# Binder design review: a Pelotomaculum periplasmic or secreted lipoprotein

The target was a periplasmic or secreted lipoprotein from Pelotomaculum, or possibly one domain of it.

Target sequence: MGVTFTFEDIREICRRLGLSVRKSRNNYVLEGTDSEGNFLRVSVHWKADGRNLAKGTVSQIAKDLGFKDVADMRGFLQNKKRKR

Starting minibinder: DRLDEALDEYFHAIRDLQKKGPKAARAGRALQRSLQEFDRAPGNPTPERGRALERRFQRTLRQLSPADRRRVERAFRRFLRELEREARQ

Computed backbone of the complex, before any changes:
């Protein structure tokens, strides 16, 4: 019922933003260039098992990727024509 | 993982330099390239590799304002602490 994201959702968001996703030790690292051209590195602790990410994790990812909030990130994912 | 969090903060401090004018932005890009090289290197990071990174940064850090240098050095000190913690387990 609430807004939820899986690992695959985050990978798709990163793909559309031009960010890479890599495994680093016990985390995944999202990295690349933000909309202002500056380097961006976001580490995320989650298991790649298809389950929904914890709400706190999703909120932090949205903030770090430059979205206003989780709802903004959901709108980005759902609107395939949205560039940012 | 606390080391990844320290790296996130370190990259963030460096990224903020790009908003501080042309000299700070140049320094920030140089620091970013070196830190990316460290972050992506194969194998486990060690305190020795972290200290080597610090030595490479000295000239660049001296080019920053005192306030900008202090922020970057603070982030670096946290990063080194986490490297040392992991080396001890």
């Amino acid at each position: 019922m609430g807004v939820t994201f899986t690992f695959e959702d985050i990978r798709e968001i990163c793909r559309r933003l031009g960010l890479s996703v890599r495994k680093s030790r016990n985390n995944y690292v999202l990295e690349g260039t933000d909309s202002e051209g500056n380097f961006l590195r976001v580490s995320v602790h989650w298991k790649a098992d298809g389950r929904n990410l914890a709400k706190g994790t999703v909120s932090q990812i949205a903030k770090d990727l430059g979205f206003k909030d989780v709802a903004d990130m959901r709108g980005f994912l759902q609107n395939k024509k949205r560039k940012r | 993982d606390r080391l990844d969090e320290a790296l996130d903060e370190y990259f963030h401090a460096i990224r903020d330099l790009q908003k501080k004018g042309p000299k700070a932005a140049r320094a920030g890009r140089a620091l970013q390239r070196s830190l990316q090289e460290f972050d992506r290197a194969p194998g486990n990071p060690t305190p020795e590799r972290g200290r080597a990174l610090e030595r490479r940064f000295q000239r660049t850090l001296r080019q920053l304002s005192p306030a900008d240098r202090r922020r970057v050095e603070r982030a670096f000190r946290r990063f080194l602490r986490e490297l040392e913690r992991e080396a001890r387990q």

All structures and outcomes were computed rather than measured, with each effect judged by comparing the predicted interfaces of two designs.

## Serine 34 to lysine and aspartate 39 to glutamate

Changing the binder's serine 34 to lysine and aspartate 39 to glutamate gave a predicted loss against the starting design. In helix 2, Ser34 had no steady target contact, while Asp39 formed salt bridges with target Arg22 and Arg41, close to the target's like-charged Glu31. The variant could not be placed reliably. Glutamate's extra length may have misaligned the charge, but the two changes were not separated, and the start remained the working design.

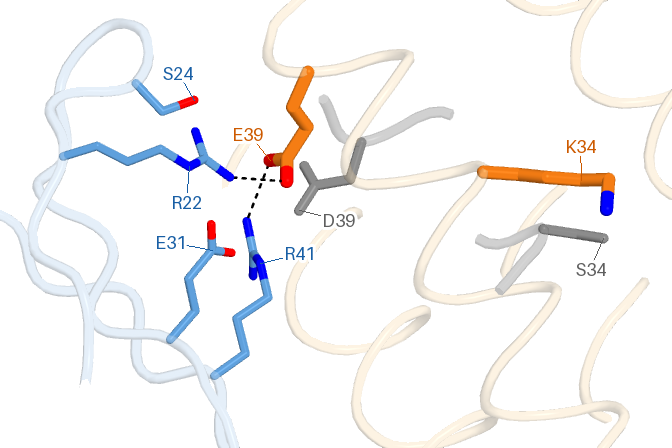
Serine 34 to lysine and aspartate 39 to glutamate, with old side chains gray, new ones orange, and target Arg22, Ser24, Glu31 and Arg41 blue. Each close-up shows one of several predicted models, with close polar atoms joined by dashes; the discussion ignores those that don't recur across predictions.

## Leucine 7 to methionine and phenylalanine 11 to tyrosine

The calculation disfavored leucine 7 to methionine combined with phenylalanine 11 to tyrosine. Both original helix 1 residues lay against target Arg41, and Phe11 also met target Phe39. No dependable arrangement emerged afterward. Added flexibility or the new hydroxyl could have unsettled this packing, and neither change was kept.

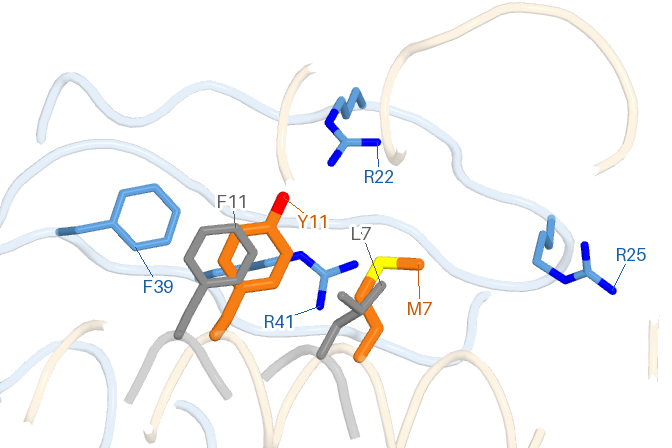
Leucine 7 to methionine and phenylalanine 11 to tyrosine, with target Arg22, Arg25, Phe39 and Arg41.

## Aspartate 4 to tyrosine and aspartate 8 to glutamine

Computed binding went down sharply with aspartate 4 to tyrosine and aspartate 8 to glutamine. In helix 1, Asp4 had formed salt bridges with target Arg25 and Arg41 and a hydrogen bond to Asn27. Binder Asp8 had paired with target Arg41 and hydrogen-bonded to Ser43. The new contacts were uncertain, but removing negative charge opposite these arginines was a likely cause.

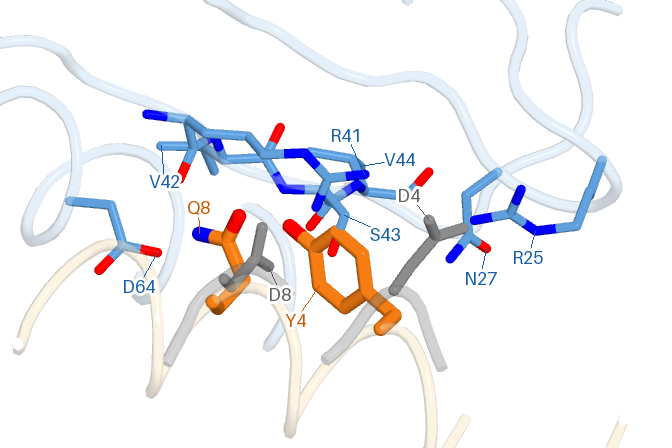
Aspartate 4 to tyrosine and aspartate 8 to glutamine, overlaid on the earlier pose, with target residues including Arg25, Asn27, Arg41 and Ser43.

## Phenylalanine 11 to tryptophan

Phenylalanine 11 to tryptophan was predicted to be very damaging. The original ring rested against target Phe39 and Arg41, whereas the tryptophan design had no trustworthy placement. The larger indole may not have fitted that space.

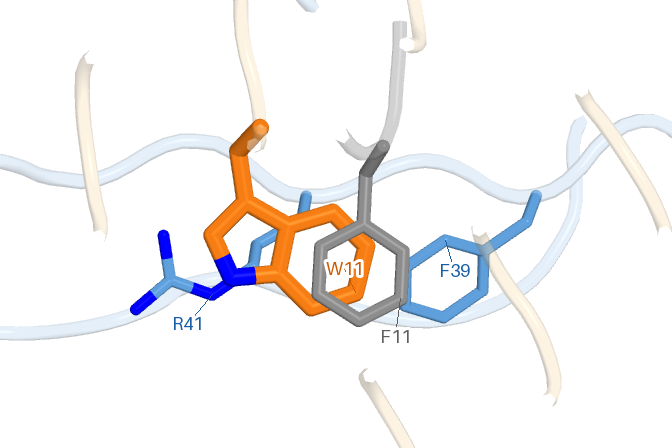
Phenylalanine 11 to tryptophan, beside target Phe39 and Arg41.

## Arginine 15 to lysine

Changing arginine 15 to lysine brought a predicted loss. This helix 1 arginine had made a salt bridge with target Asp34 and touched Asn38, and the lysine's contacts could not be established. Because the charge was preserved, the result suggested that arginine's reach or its broad hydrogen-bonding group mattered.

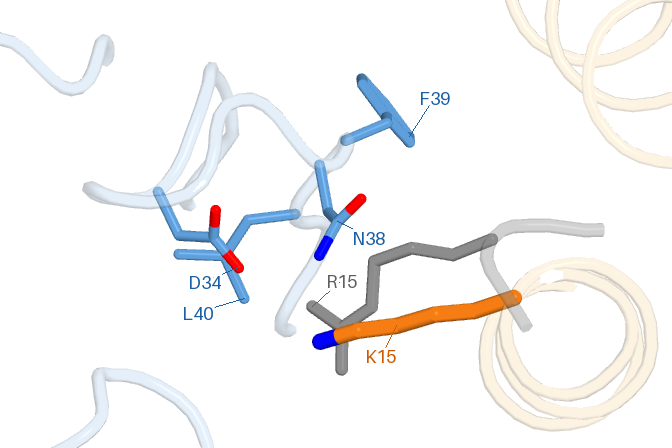
Arginine 15 to lysine, with target Asp34, Asn38, Phe39 and Leu40.

## Phenylalanine 11 to methionine

With phenylalanine 11 to methionine, computed binding went down. The ring's contacts with target Phe39 and Arg41 gave way to an uncertain complex. Methionine is hydrophobic but flexible and has no flat face, so this result and the tryptophan design together pointed to a need for phenylalanine's size and shape.

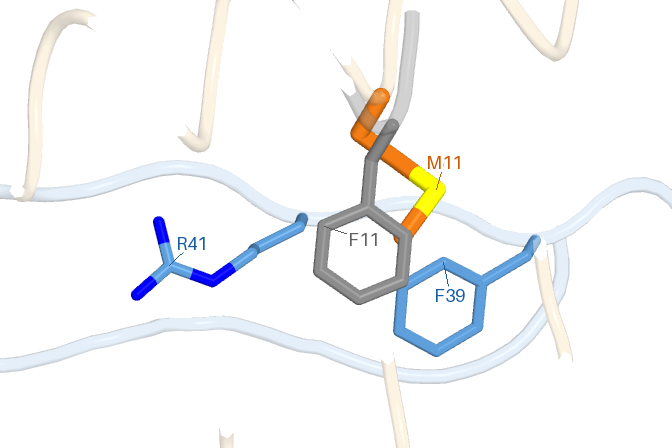
Phenylalanine 11 to methionine, beside target Phe39 and Arg41.

## Glutamine 32 to phenylalanine

Changing glutamine 32 to phenylalanine brought a predicted gain. The helix 2 glutamine had touched target Phe39, and the new ring reached Arg41 as well. An aromatic face plausibly suited both the target's ring and the flat end of its arginine.

Elsewhere, binder Gln18 and Arg29 came against target Phe39, and binder Gln36 gained a hydrogen bond to target Glu31. In exchange, binder Asp4 lost its salt bridge and backbone hydrogen bond with target Arg41, and binder Asp8 lost its bond to the backbone of target Ser43. This became the working design.

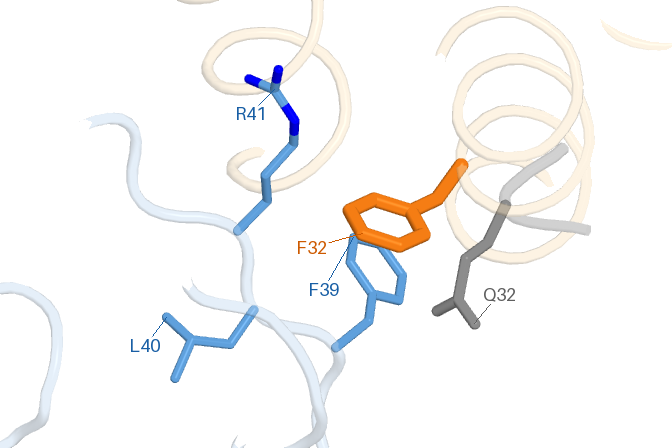
Glutamine 32 to phenylalanine, with target Phe39, Leu40 and Arg41.

## Serine 34 to methionine and threonine 60 to leucine

Serine 34 to methionine together with threonine 60 to leucine was strongly disfavored by the calculation. Neither Ser34 in helix 2 nor Thr60 in helix 3 had consistently touched the target, and the variant's placement was unreliable. The contacts did not explain the loss.

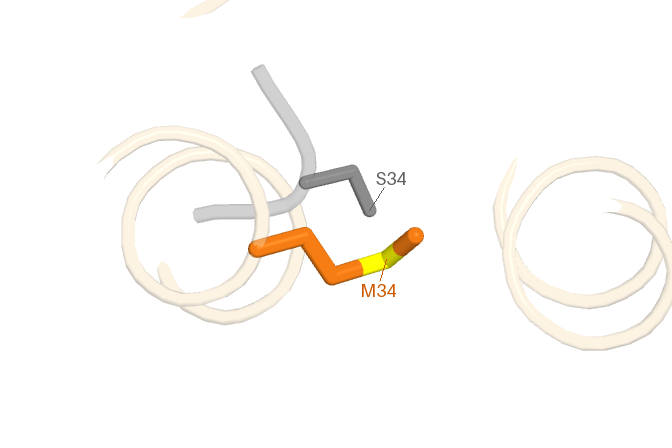
Serine 34 to methionine, with no target residue close enough to draw.

## Leucine 3 to asparagine

Leucine 3 to asparagine produced a large predicted loss. Leu3 only grazed target Arg25 in the working design, and no convincing complex was found after the change. So light a contact hardly accounted for the result. Asparagine's poor helix-forming tendency may have loosened the start of helix 1, next to Asp4.

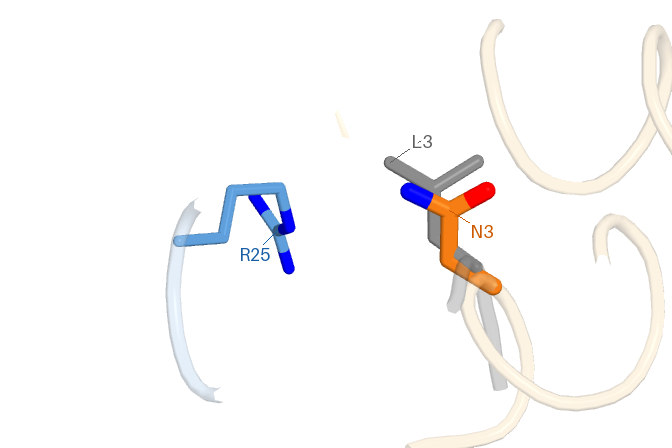
Leucine 3 to asparagine, overlaid on the earlier pose, with target Arg25.

## Serine 34 to methionine

On its own, serine 34 to methionine was predicted to be very harmful. The serine had no lasting target contact and the variant's position was uncertain, leaving the cause unclear. The design did show that a large loss could occur without the change at position 60.

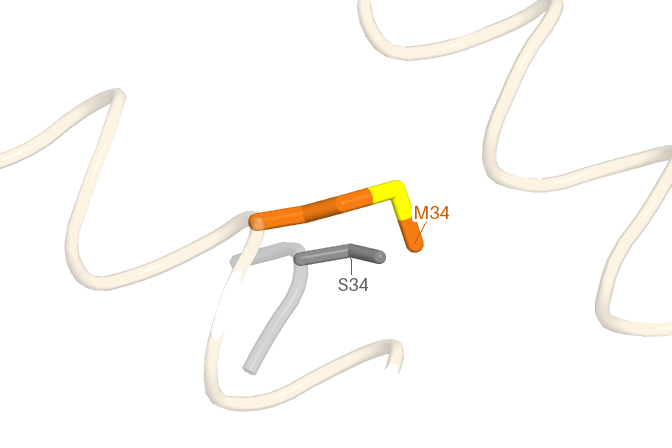
Serine 34 to methionine, with no target residue within drawing range.

## Arginine 49 to glutamine

Changing arginine 49 to glutamine sent computed binding steeply down. Neither side chain at this helix 3 position steadily touched the target, yet the interface shifted. Binder Asp4 and Glu86 lost their salt bridges with target Arg25, and binder Phe32 left target Arg41. New contacts from binder Phe11 to target Phe39 and Leu40, and a backbone hydrogen bond between binder Phe38 and target Arg25, apparently did not compensate.

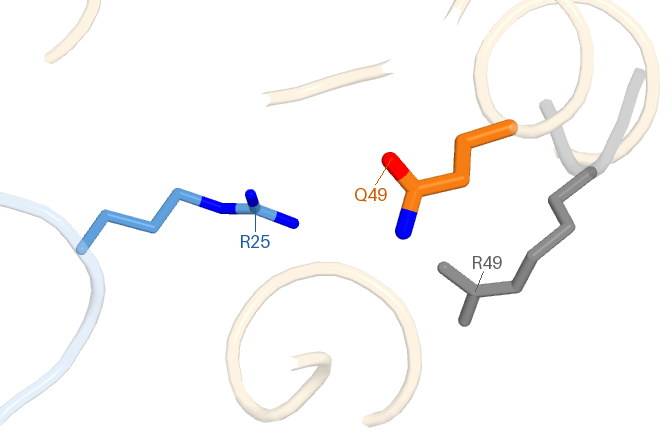
Arginine 49 to glutamine, with target Arg25.

## Proline 22 to glutamate

The calculation strongly disfavored proline 22 to glutamate. Pro22 began helix 2 and made no regular contact with the target. With no reliable model of the new complex, the contacts offered no explanation.

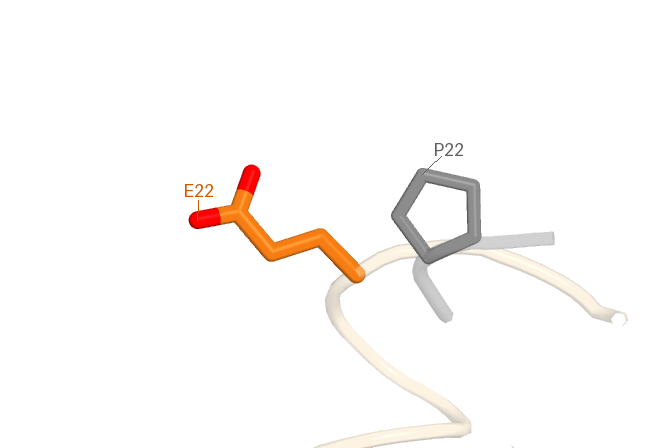
Proline 22 to glutamate, with no target residue near enough to show.

## Glycine 21 to proline

Glycine 21 to proline was predicted to be highly damaging. Gly21 sat in the loop before helix 2 without a steady target partner, and the variant could not be positioned with confidence. Glycine allows backbone angles that proline cannot adopt, so the turn between the contacting helices may have been distorted.

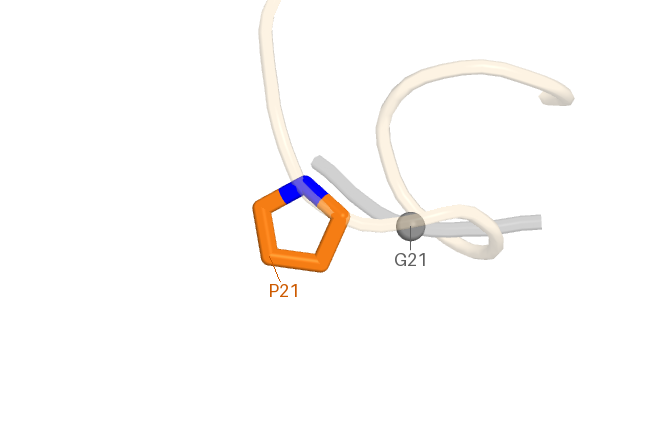
Glycine 21 to proline, with no target residue close enough to appear.

## Glutamate 86 to proline

Changing glutamate 86 to proline led to a large predicted loss. Glu86 in helix 4 had formed a salt bridge with target Arg25, while the variant's contacts were unresolved. Proline removed the charge and probably disturbed the helix, and either effect could have contributed.

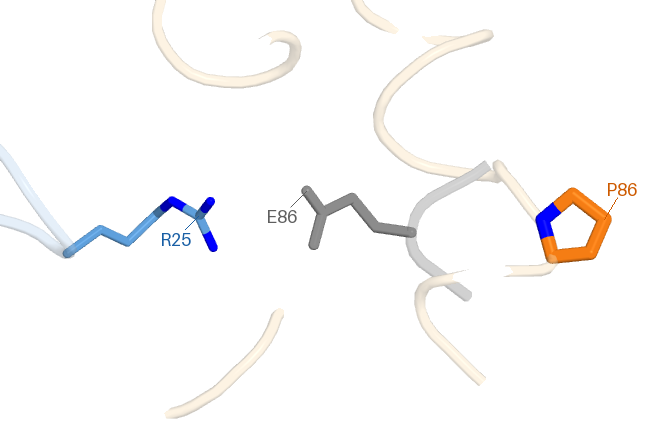
Glutamate 86 to proline, overlaid on the earlier pose, with target Arg25.

## Isoleucine 14 to phenylalanine and proline 22 to glutamate

Computed binding went up with isoleucine 14 to phenylalanine and proline 22 to glutamate. Neither position held a steady target contact before or after, but binder Arg15 gained contact with target Leu40 and a hydrogen bond to the backbone of target Asp64.

Glu22 alone had been strongly disfavored in the same working design, so adding Phe14 made the difference, perhaps by adjusting how helix 1 presented Arg15. Phe14 was never tried alone, leaving open whether it needed Glu22. Both changes entered the working design.

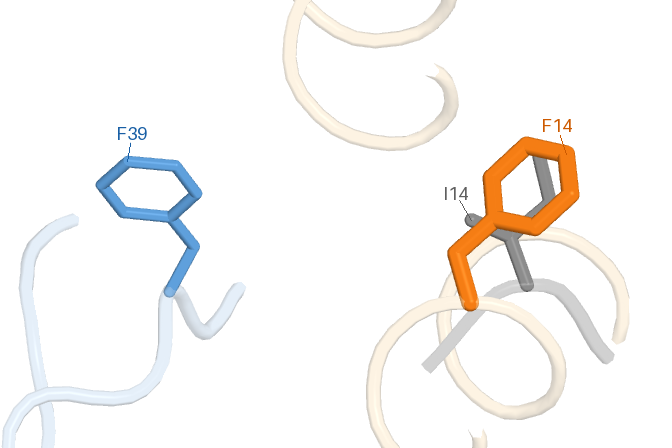
Isoleucine 14 to phenylalanine, with target Phe39.

## Tyrosine 10 to leucine and arginine 33 to lysine

Tyrosine 10 to leucine combined with arginine 33 to lysine was predicted to be helpful. Position 10 in helix 1 had no persistent target contact in either form, and Lys33 in helix 2 lay against target Phe39 as the arginine had. The contacts neither explained the gain nor assigned it to one change. Both were carried into the working design.

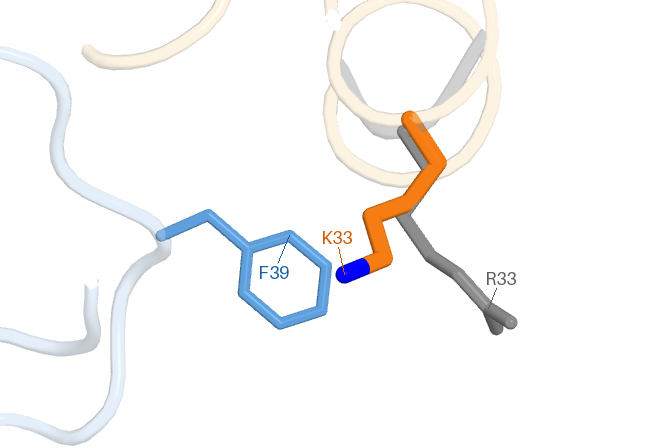
Arginine 33 to lysine, beside target Phe39.

## Glutamine 18 to serine

Glutamine 18 to serine gave a large predicted loss. From helix 1, Gln18 had rested against target Asn38 and Phe39 and hydrogen-bonded to the latter's backbone. Serine kept none of this, probably because it was too short. Nearby, binder Arg15 also lost its contacts with target Asp34, Leu40 and Asp64, suggesting that Gln18 helped hold this end of the helix in place.

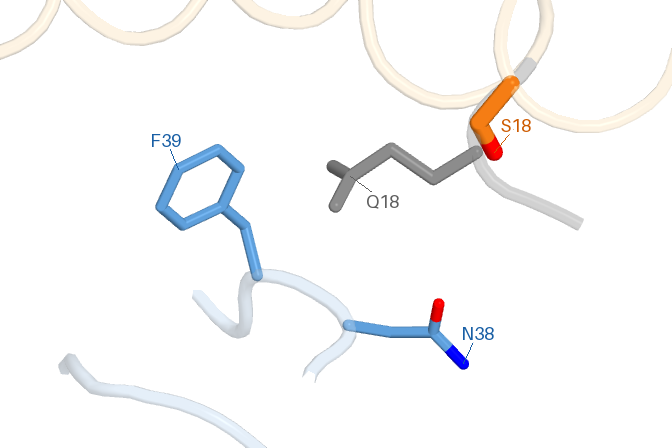
Glutamine 18 to serine, with target Asn38 and Phe39.

## Phenylalanine 11 to methionine and phenylalanine 32 to alanine

The pairing of phenylalanine 11 to methionine with phenylalanine 32 to alanine was disfavored by the calculation. Met11 kept the contact with target Arg41 and added Leu40, but Ala32 touched only target Phe39, where the ring had also reached Leu40 and Arg41.

Binder Asp4 regained contacts with target Asn27 and Arg41, while binder Gln18 and Arg29 stopped packing against target Phe39 and binder Gln36 lost its bond to target Glu31. This largely reversed the shifts that accompanied Phe32, although Met11 had also been disfavored alone and could have shared the blame. The working design stayed as it was.

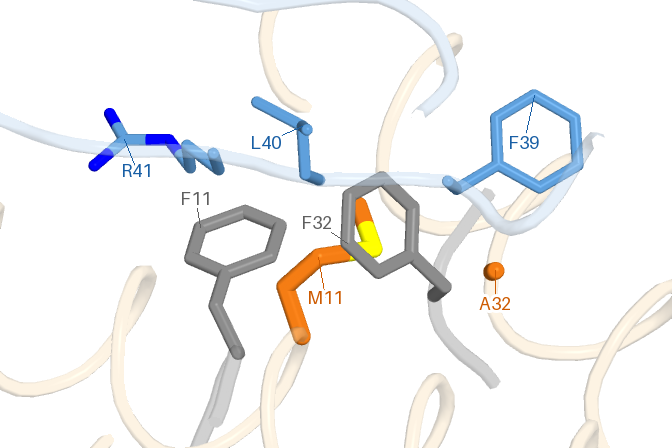
Phenylalanine 11 to methionine and phenylalanine 32 to alanine, with target Phe39, Leu40 and Arg41.

## The final design

The best design overall combined tyrosine 10 to leucine, isoleucine 14 to phenylalanine, proline 22 to glutamate, glutamine 32 to phenylalanine and arginine 33 to lysine. It showed a large predicted gain over the start, and its interface was modelled with confidence.

Final sequence: DRLDEALDELFHAFRDLQKKGEKAARAGRALFKSLQEFDRAPGNPTPERGRALERRFQRTLRQLSPADRRRVERAFRRFLRELEREARQ

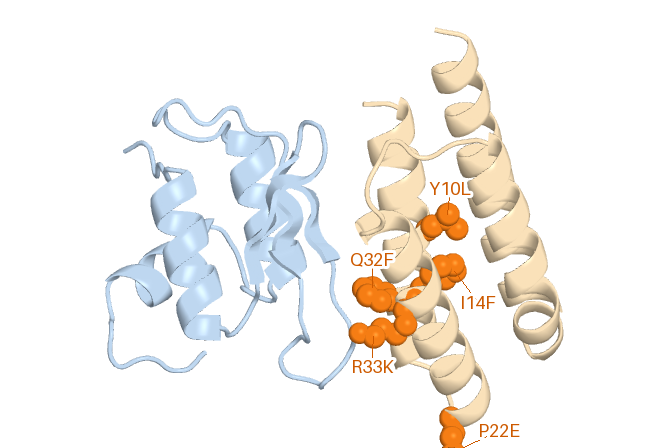
The whole final complex, with the target pale blue, the binder pale orange and side chains that differ from the start as orange spheres.

## What the predictions favored against this target

The predictions favored hydrophobic cover over target Phe39, Leu40 and Arg41. Binder Phe32 spanned this patch, with Leu7 and Phe11 against the arginine and Arg29 and Lys33 against the ring. At position 11, phenylalanine was preferred to both tryptophan and methionine.

Around the patch, the favored designs set acids opposite the target's arginines: binder Asp4 and Glu86 at target Arg25, binder Asp8 at target Arg41, and binder Asp39 at target Arg22 and Arg41. Long polar side chains completed the interface, with binder Arg15 reaching target Asp34, binder Gln18 the backbone of target Phe39, and binder Gln36 and Arg40 target Glu31.

The calculations argued against neutralizing the binder's Asp4 and Asp8 together, shortening Arg15 or Gln18, and placing proline at 21 or 86. Positions with little or no target contact also called for care: asparagine at 3, methionine at 34 and glutamine at 49 each gave a large predicted loss, and glutamate at 22 was favored only alongside phenylalanine at 14.